# Fitting an antibody to a bacterial carrier domain

The surface this antibody covers is a patchwork of helices and loops on a bacterial carrier domain-containing protein. It mixes hydrophobic side chains with small polar ones and a run of acidic residues.

The target sequence: MLTHDEVVTRLCELLTPFKKEGVILESNTQLVADLGLDSMQVMELLSTIEDEFDISVPLNIVPEVRTVHDLADRISKLVVPAS

The starting antibody Fv: VH: EVQLVESGGGLVQPGGSLRLSCAASGFTLKVGETNWVRQAPGKGLEWVGEIRKKSKGDTTHYAESVKGRFTISRDDSKNSLYLQMNSLKTEDTAVYYCAREVFQLDDSTGVWDSRFPWGQGTTVTVSS VL: DIVMTQTPLSLSVTPGQPASISCKSSQSVADPFGQAVLNWVLQKPGQSPQRLIYEVSNRDSGVPDRFSGSGSGTDFTLKISRVEAEDVGVYYCMQTLEGYTFGQGTKLEIK

The predicted pose of the binder on its target:
């Protein structure tokens, strides 16, 4: 069972290719404001997340997710009902 | 700007086949689900089927009324969706739309916007 | 399969008066986060459909604020506070949780 912090850690690993010089990948990192992701990059990231965690992510969460923390929170809820 | 354009409609006899196309611009089809919807003359909207995103294996699902006769596919290199219609019946006569939800980041505000483009539709007439 | 039932199927409204359309789903249309994925679509005469409302109550960009959506569980409502001539057309509720399922449509006319 993955904790929220473990999800954050795995997300930061997935975000490494988007890391800019001087930007630290952490829970508070903003996907758009800090990393400069555009619409396509966010959608590709979600596809990668779906593969990494073996989940289906409703795309309607996108407007409500600003930080790695926000994203991890949503992912944690999708992986919790593992049976 | 996000846009969907359907083409390939026409007149066909019962039992015939027809292939519809849907070209997308301003966004990428493979990262979301895309749907075919039809509207028979004077009738309401009817879902035909979907193709799921590439990360979900491009699986397809169909309404019972078309299952086994229609096939949806997507060409990622052309950013286009297709509907292959076989064994056509007169009740398949309709305007066919492609549609899906698209999320776009507004560069000026940094706020995400949800859009739901529909194409202009392409008409299929199945008649003797 | 999810069935969407709309009432009324036809409305004739004097300009400036309110209108209300009900939509009932045969089962939950909520995503894993509890958000109902219920939309309202308008098809004006001779045009393609256009979405007005998504996720029960969110207006699409450019949709006037006289349009509002509400609801919970399986019961949803679209309200137009003051109907205008440009609002003429057929209104559909649409779930997008599993495929798309449409209500029968409500034709709005101006008296």
């Amino acid at each position: 069972m993955l904790t929220h912090d473990e999800v954050v850690t795995r997300l930061c690993e997935l975000l490494t290719p988007f890391k800019k010089e001087g930007v630290i990948l952490e829970s508070n990192t903003q996907l758009v404001a800090d990393l400069g992701l555009d619409s396509m990059q966010v959608m590709e990231l979600l596809s990668t997340i779906e593969d990494e965690f073996d989940i289906s992510v409703p795309l309607n969460i996108v407007p409500e997710v600003r930080t790695v923390h926000d994203l991890a929170d949503r992912i944690s809820k999708l992986v919790v009902p593992a049976s | 700007e996000v846009q969907l354009v359907e083409s390939g409609g026409g007149l066909v006899q019962p039992g015939g086949s027809l292939r519809l196309s849907c070209a997308a611009s301003g966004f990428t089809l493979k990262v979301g689900e895309t749907n075919w919807v039809r509207q028979a003359p004077g009738k309401g909207l009817e879902w035909v089927g979907e193709i799921r995103k590439k990360s979900k294996g491009d699986t397809t699902h169909y309404a019972e009324s078309v299952k086994g006769r229609f096939t949806i596919s997507r060409d990622d290199s052309k950013n286009s969706l297709y509907l292959q219609m076989n064994s056509l019946k007169t009740e398949d006569t309709a305007v066919y739309y492609c549609a899906r939800e698209v999320f776009q980041l507004d560069d000026s505000t940094g706020v995400w916007d949800s859009r739901f483009p529909w194409g202009q539709g392409t008409t299929v007439t199945v008649s003797s | 399969d999810i069935v969407m039932t709309q009432t009324p199927l036809s409305l004739s409204v004097t300009p400036g008066q309110p209108a209300s359309i009900s939509c009932k789903s045969s089962q939950s249309v909520a995503d894993p986060f509890g958000q109902a994925v219920l939309n309202w679509v308008l098809q004006k005469p001779g045009q393609s459909p256009q979405r007005l409302i998504y996720e029960v109550s969110n207006r699409d960009s450019g949709v006037p604020d006289r349009f509002s959506g509400s609801g919970s569980g399986t019961d949803f409502t679209l309200k137009i506070s003051r109907v205008e001539a440009e609002d003429v057309g057929v209104y559909y509720c649409m779930q997008t949780l599993e495929g798309y399922t449409f209500g029968q449509g409500t034709k709005l006319e101006i008296k």

Every structure and outcome here comes from computational prediction, not from an experiment. Antibody residues are marked VH or VL, and unmarked residues belong to the target. Numbering runs sequentially along each chain rather than following an antibody scheme. Each mutant is made from, and compared with, the best design so far: the incumbent.

## 1. VH F103A + VL F33Y

VH F103A + VL F33Y is predicted to be damaging, so the starting design stays. In CDR-H3, VH F103 lies against L59, N60 and P63, whereas alanine reaches only L59. In CDR-L1, VL Y33 keeps the phenylalanine's contacts and adds a hydrogen bond to the R74 backbone. The pose shifts, and VH W112 loses S39. The missing CDR-H3 ring is a plausible cause, though neither swap is tested alone.

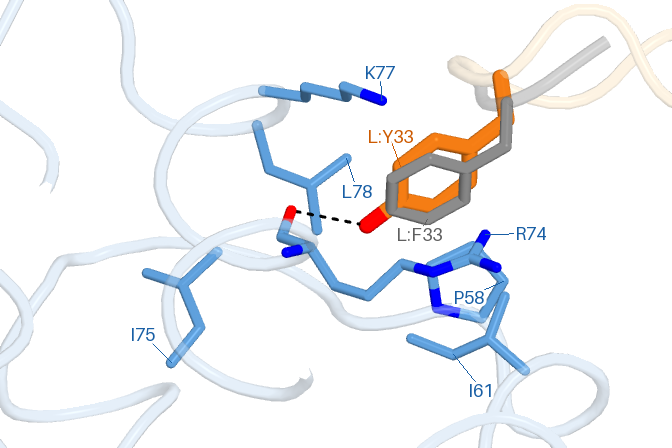
VL F33Y near P58, I61, R74 and L78, with the old side chain gray, the new one orange and target residues blue. Throughout, dashed lines are the polar contacts of just the one model drawn; the text follows the consensus of the predictions, so the two can differ.

## 2. VL P32L

VL P32L is predicted to be tolerated, without displacing the incumbent. The CDR-L1 proline rests on L78, which leucine only grazes. Packing against M43, E50 and N60 also loosens elsewhere, so the contacts do not explain the even result.

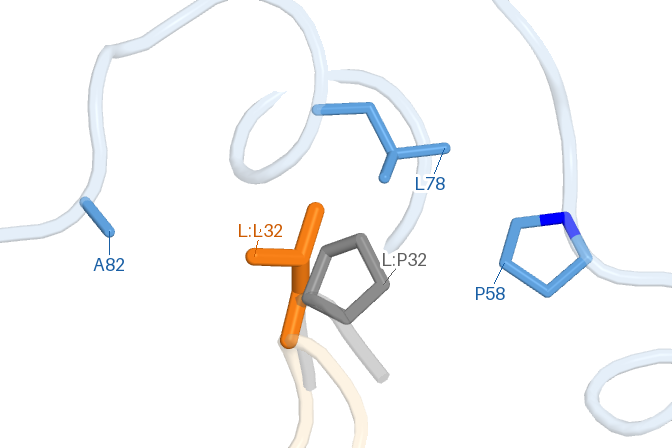
VL P32L beside target P58, L78 and A82.

## 3. VH L105F

VH L105F is computed to be neutral and is not kept. Either residue at this CDR-H3 position sits against V32 and makes a backbone hydrogen bond to S39. The aromatic ring seems to offer little that leucine does not already supply.

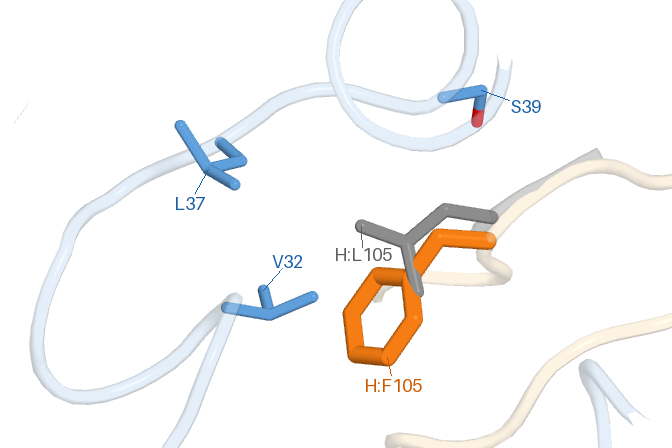
VH L105F with target V32, L37 and S39.

## 4. VH Q104V + VH L105E

VH Q104V + VH L105E is predicted to destabilize the complex, and the incumbent stands. Beforehand, VH Q104 brushes S39 and VH L105 covers V32. The mutant cannot be placed reliably, leaving its contacts unknown. A carboxylate beside hydrophobic V32 could be costly, but the valine may also contribute.

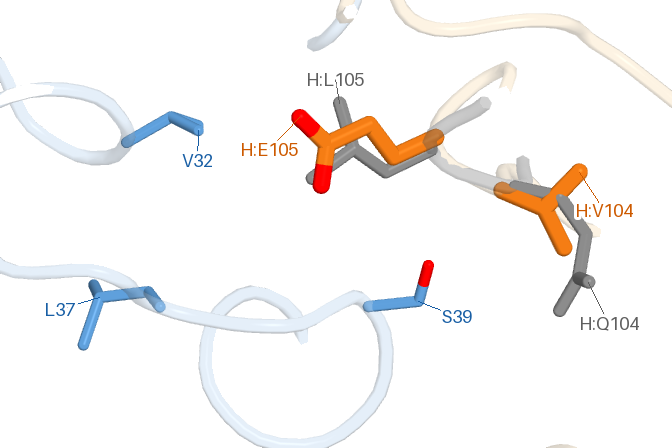
VH Q104V + VH L105E with target V32, L37 and S39.

## 5. VH V31I + VL F33M

Together, VH V31I + VL F33M are predicted to be tolerated, and neither is carried forward. In CDR-H1, isoleucine keeps valine's contact with M43 and extends to S47. Methionine holds none of the contacts that VL F33 makes with P58, I61, R74, K77 and L78, and VL D31 loses its bond to N60. CDR-H2 trades some packing for polar links to D51 and S56, so gains and losses may cancel.

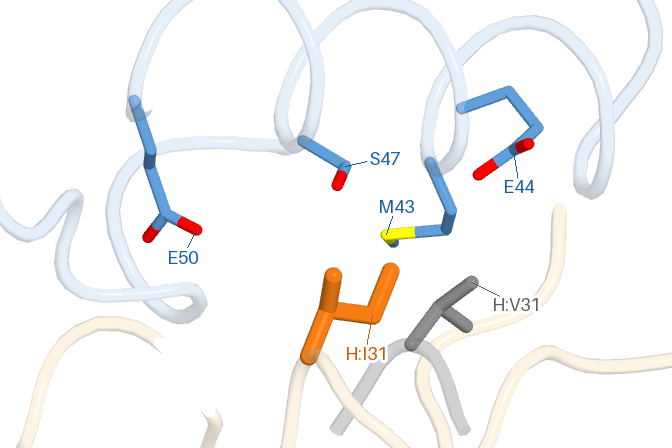
VH V31I near target M43, E44, S47 and E50.

## 6. VH S55H + VH W112H

VH S55H + VH W112H is computed to be strongly unfavorable and is discarded. In the incumbent, VH S55 in CDR-H2 hydrogen bonds to E50, while VH W112 in CDR-H3 spans S39, V42, V62 and P63. No dependable arrangement emerges for the mutant. Histidine, smaller and more polar than tryptophan, probably suits that largely hydrophobic patch poorly, although the two effects cannot be separated.

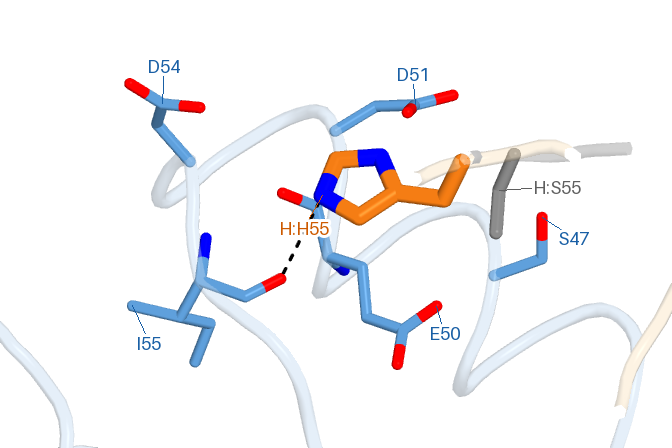
VH S55H near target E50, D51, D54 and I55.

## 7. VL D31W

VL D31W is predicted to be severely damaging, so aspartate stays. This CDR-L1 residue hydrogen bonds to N60, and with tryptophan there the antibody's placement becomes uncertain. A compact hydrogen bond acceptor likely fits beside the asparagine amide much better than a bulky ring.

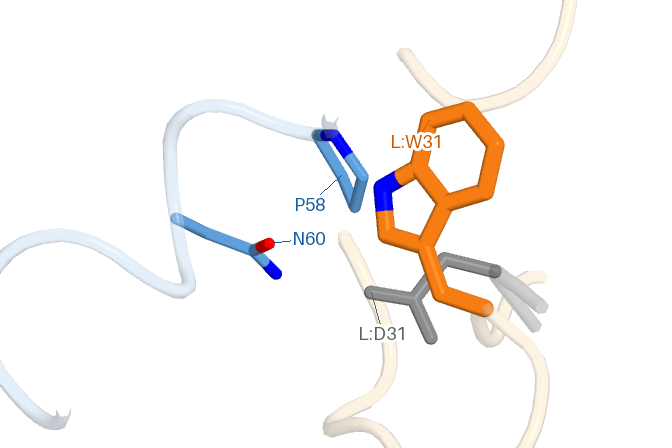
VL D31W beside target P58 and N60.

## 8. VH F103W

VH F103W is predicted to stabilize the complex, and this mutant becomes the incumbent. Tryptophan retains phenylalanine's contacts with L59, N60 and P63 and also reaches V62. Its larger ring system appears to cover this hydrophobic stretch more completely, next to the surface occupied by VH W112.

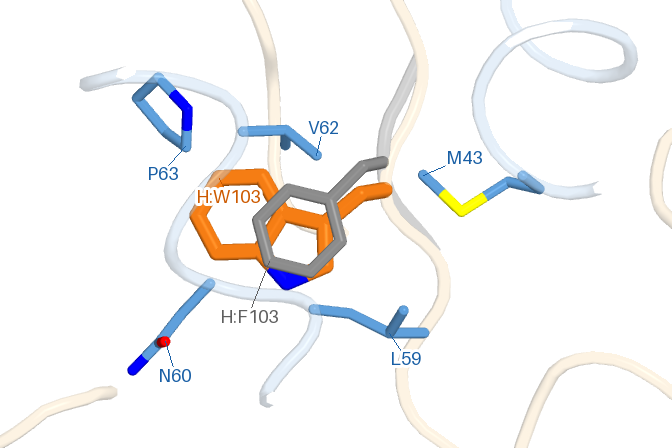
VH F103W among target L59, N60, V62 and P63.

## 9. VH T28R + VH S55Q

VH T28R + VH S55Q is computed to make little difference, and the incumbent holds. In CDR-H1, VH 28 exchanges a glancing touch on M40 for one on E44, without forming a salt bridge. VH Q55 lies against E50 and D51 but lacks serine's hydrogen bond to E50, perhaps an even trade.

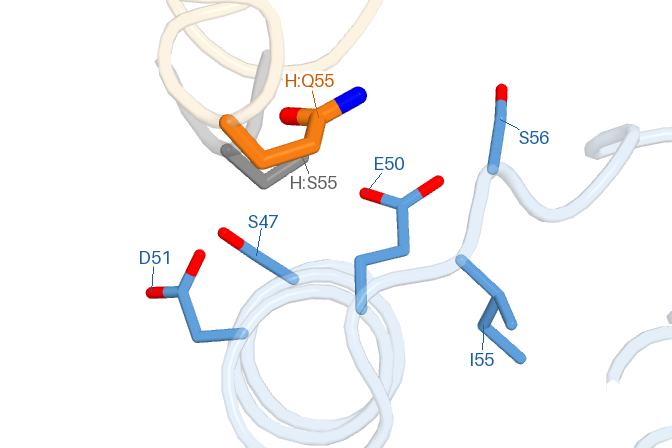
VH S55Q with target E50, D51, I55 and S56.

## 10. VH W112I

VH W112I is predicted to destabilize the complex sharply and is dropped. The tryptophan now contacts S39, V42, M43, V62 and P63, while the isoleucine mutant has no trustworthy pose. Hydrophobicity alone seems insufficient here: a short, branched side chain cannot spread as far as an indole ring.

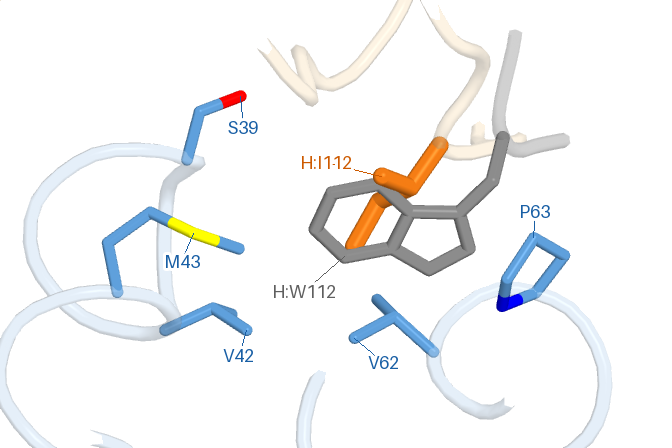
VH W112I among target S39, V42, M43, V62 and P63.

## 11. VH S55R

VH S55R is predicted to be advantageous and joins VH F103W in the incumbent. Serine's hydrogen bond and packing with E50 give way to faint contacts with D51 and D54. VH K53 also loses its packing and salt bridge with E50, while VH T28 settles onto M40. A positive charge may suit this acidic neighborhood, but the contacts do not clearly account for the gain.

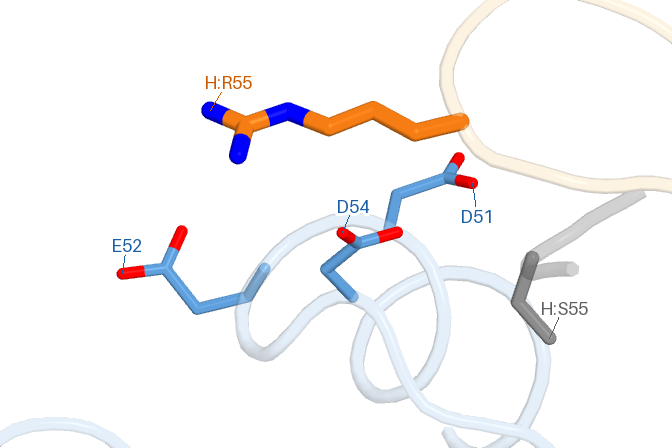
VH S55R near target D51, E52 and D54, with the old binder laid onto the new pose.

## 12. VH K30Y + VH W112V

The pair VH K30Y + VH W112V is computed to be highly unfavorable and is rejected. It removes both the CDR-H1 lysine that forms a salt bridge with E44 and the tryptophan covering V42, M43 and V62. The resulting complex is too uncertain to interpret, and either loss could matter.

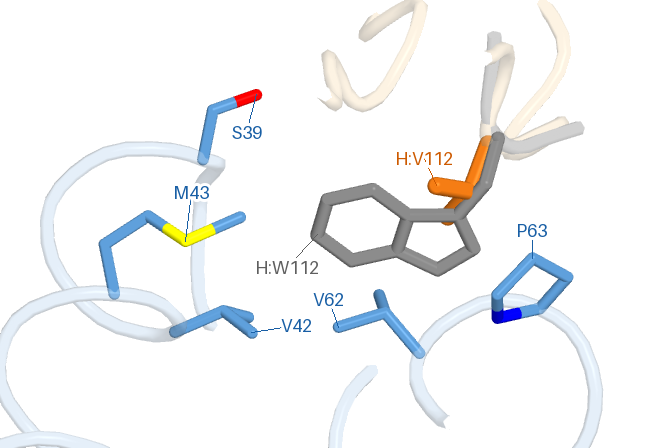
VH W112V with target S39, V42, M43, V62 and P63.

## 13. VH W103H

VH W103H is predicted to be very damaging, so tryptophan remains. Histidine still touches L59, N60, V62 and P63, and even hydrogen bonds to the L59 backbone. CDR-H2 gains salt bridges with E50 and D51, although VH T28 leaves M40. These contacts do not explain so large a drop. Possibly a small polar ring buries the same neighbors much less effectively.

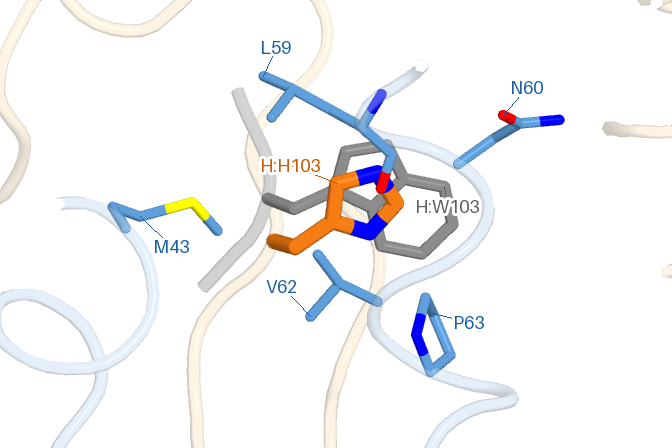
VH W103H among target L59, N60, V62 and P63.

## 14. VH K30R

VH K30R is predicted to be tolerated, leaving the incumbent unchanged. Arginine keeps the positive charge but gives up the salt bridge to E44 and merely skims S47. That suggests the bridge itself is dispensable.

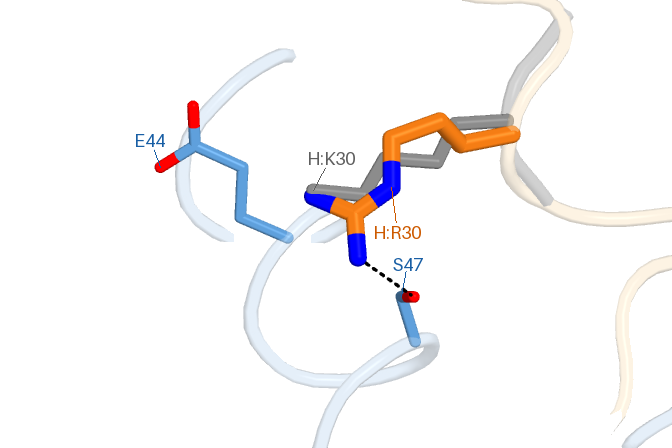
VH K30R beside target E44 and S47.

## 15. VH W112V

On its own, VH W112V is predicted to destabilize the complex greatly and is not adopted. With valine replacing the ring that spans S39, V42, M43, V62 and P63, the antibody finds no convincing position. This swap is therefore enough to produce a loss like that of mutant 12, probably by leaving the hydrophobic patch underfilled.

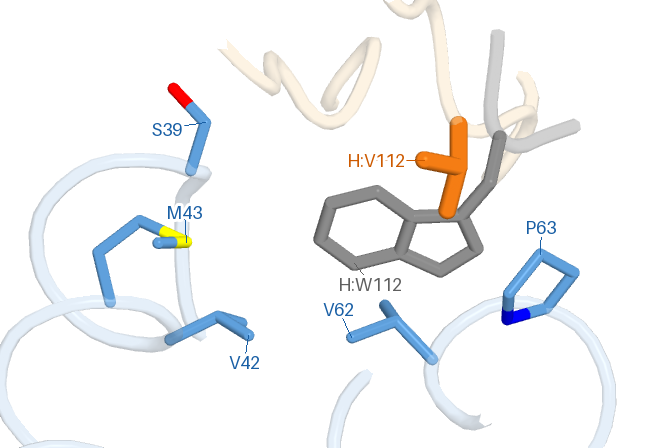
VH W112V near target S39, V42, M43, V62 and P63.

## 16. VH R55G + VL Q35T

VH R55G + VL Q35T is computed to be favorable, and both swaps enter the incumbent. Where arginine only grazes D51 and D54, glycine forms a backbone-to-backbone hydrogen bond with I55. VH K53 now lies against E50, bonds to the S47 backbone and makes a salt bridge with D51.

In CDR-L1, VL 35 stays at the fringe of N60, while VL P32 loses L78 and VL F33 loses P58. Glycine's flexibility may let CDR-H2 seat more closely, but the credit belongs to the pair.

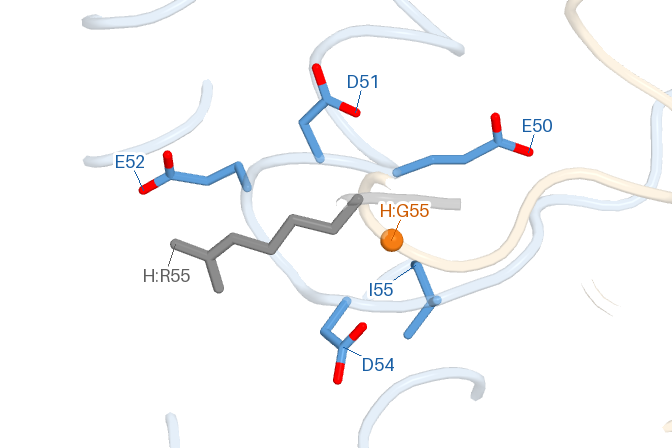
VH R55G near target E50, D51, D54 and I55.

## 17. VH K54R

VH K54R is computed to be neutral, so lysine is retained. Both CDR-H2 side chains lean on I55, presumably through the hydrocarbon stem they share, and the guanidinium group gains no new partner.

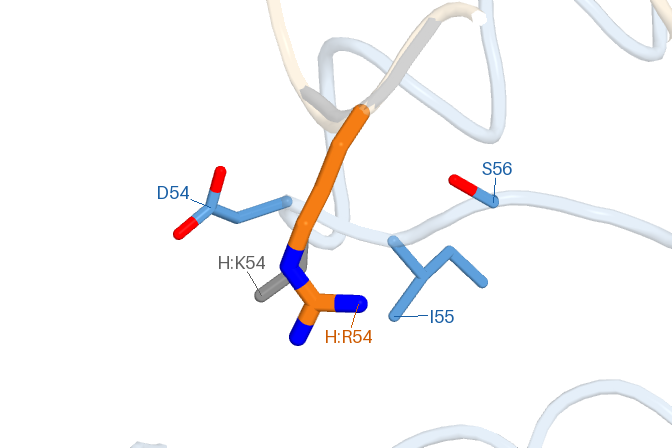
VH K54R beside target D54, I55 and S56.

## The resulting design

The best design is mutant 16, which differs from the start by VH S55G + VH F103W + VL Q35T. It is predicted to be far more favorable than the starting antibody, with a confidently modelled interface.

Its sequence: VH: EVQLVESGGGLVQPGGSLRLSCAASGFTLKVGETNWVRQAPGKGLEWVGEIRKKGKGDTTHYAESVKGRFTISRDDSKNSLYLQMNSLKTEDTAVYYCAREVWQLDDSTGVWDSRFPWGQGTTVTVSS VL: DIVMTQTPLSLSVTPGQPASISCKSSQSVADPFGTAVLNWVLQKPGQSPQRLIYEVSNRDSGVPDRFSGSGSGTDFTLKISRVEAEDVGVYYCMQTLEGYTFGQGTKLEIK

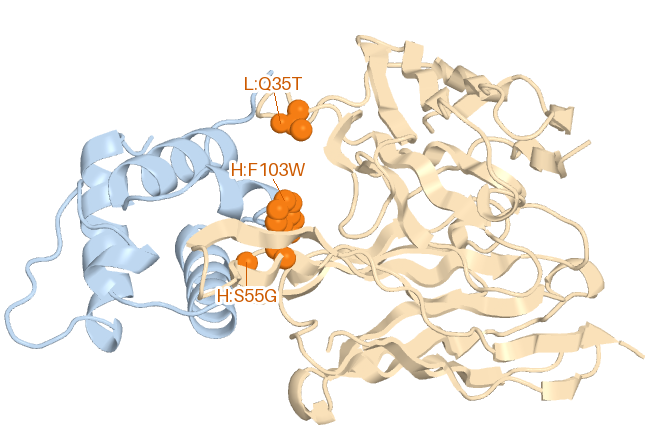
The whole final complex, with the target pale blue, the antibody pale orange and side chains that differ from the start as orange spheres.

## What this target wants

Above all, the predictions favor large aromatic side chains in CDR-H3 over the hydrophobic surface formed by V42, M43, L59, V62 and P63. Tryptophan is the best residue tried at both VH 103 and VH 112. Nearby, leucine or phenylalanine serves at VH 105 against V32, and aspartate at VL 31 supplies a compact hydrogen bond partner for N60.

The acidic side is more forgiving. The favored CDR-H2 places VH K53 against E50 and D51, with glycine at VH 55 bonding to the I55 backbone, though that glycine is tested only alongside VL Q35T. Lysine and arginine fare alike at VH 30 and VH 54.

The predictions argue against small branched residues at VH 112, histidine at VH 103 and tryptophan at VL 31. Paired swaps also cast doubt on alanine at VH 103, histidine at VH 112 and an acid at VH 105. Extra polar contacts are not expected to make up for losing broad aromatic coverage at the center.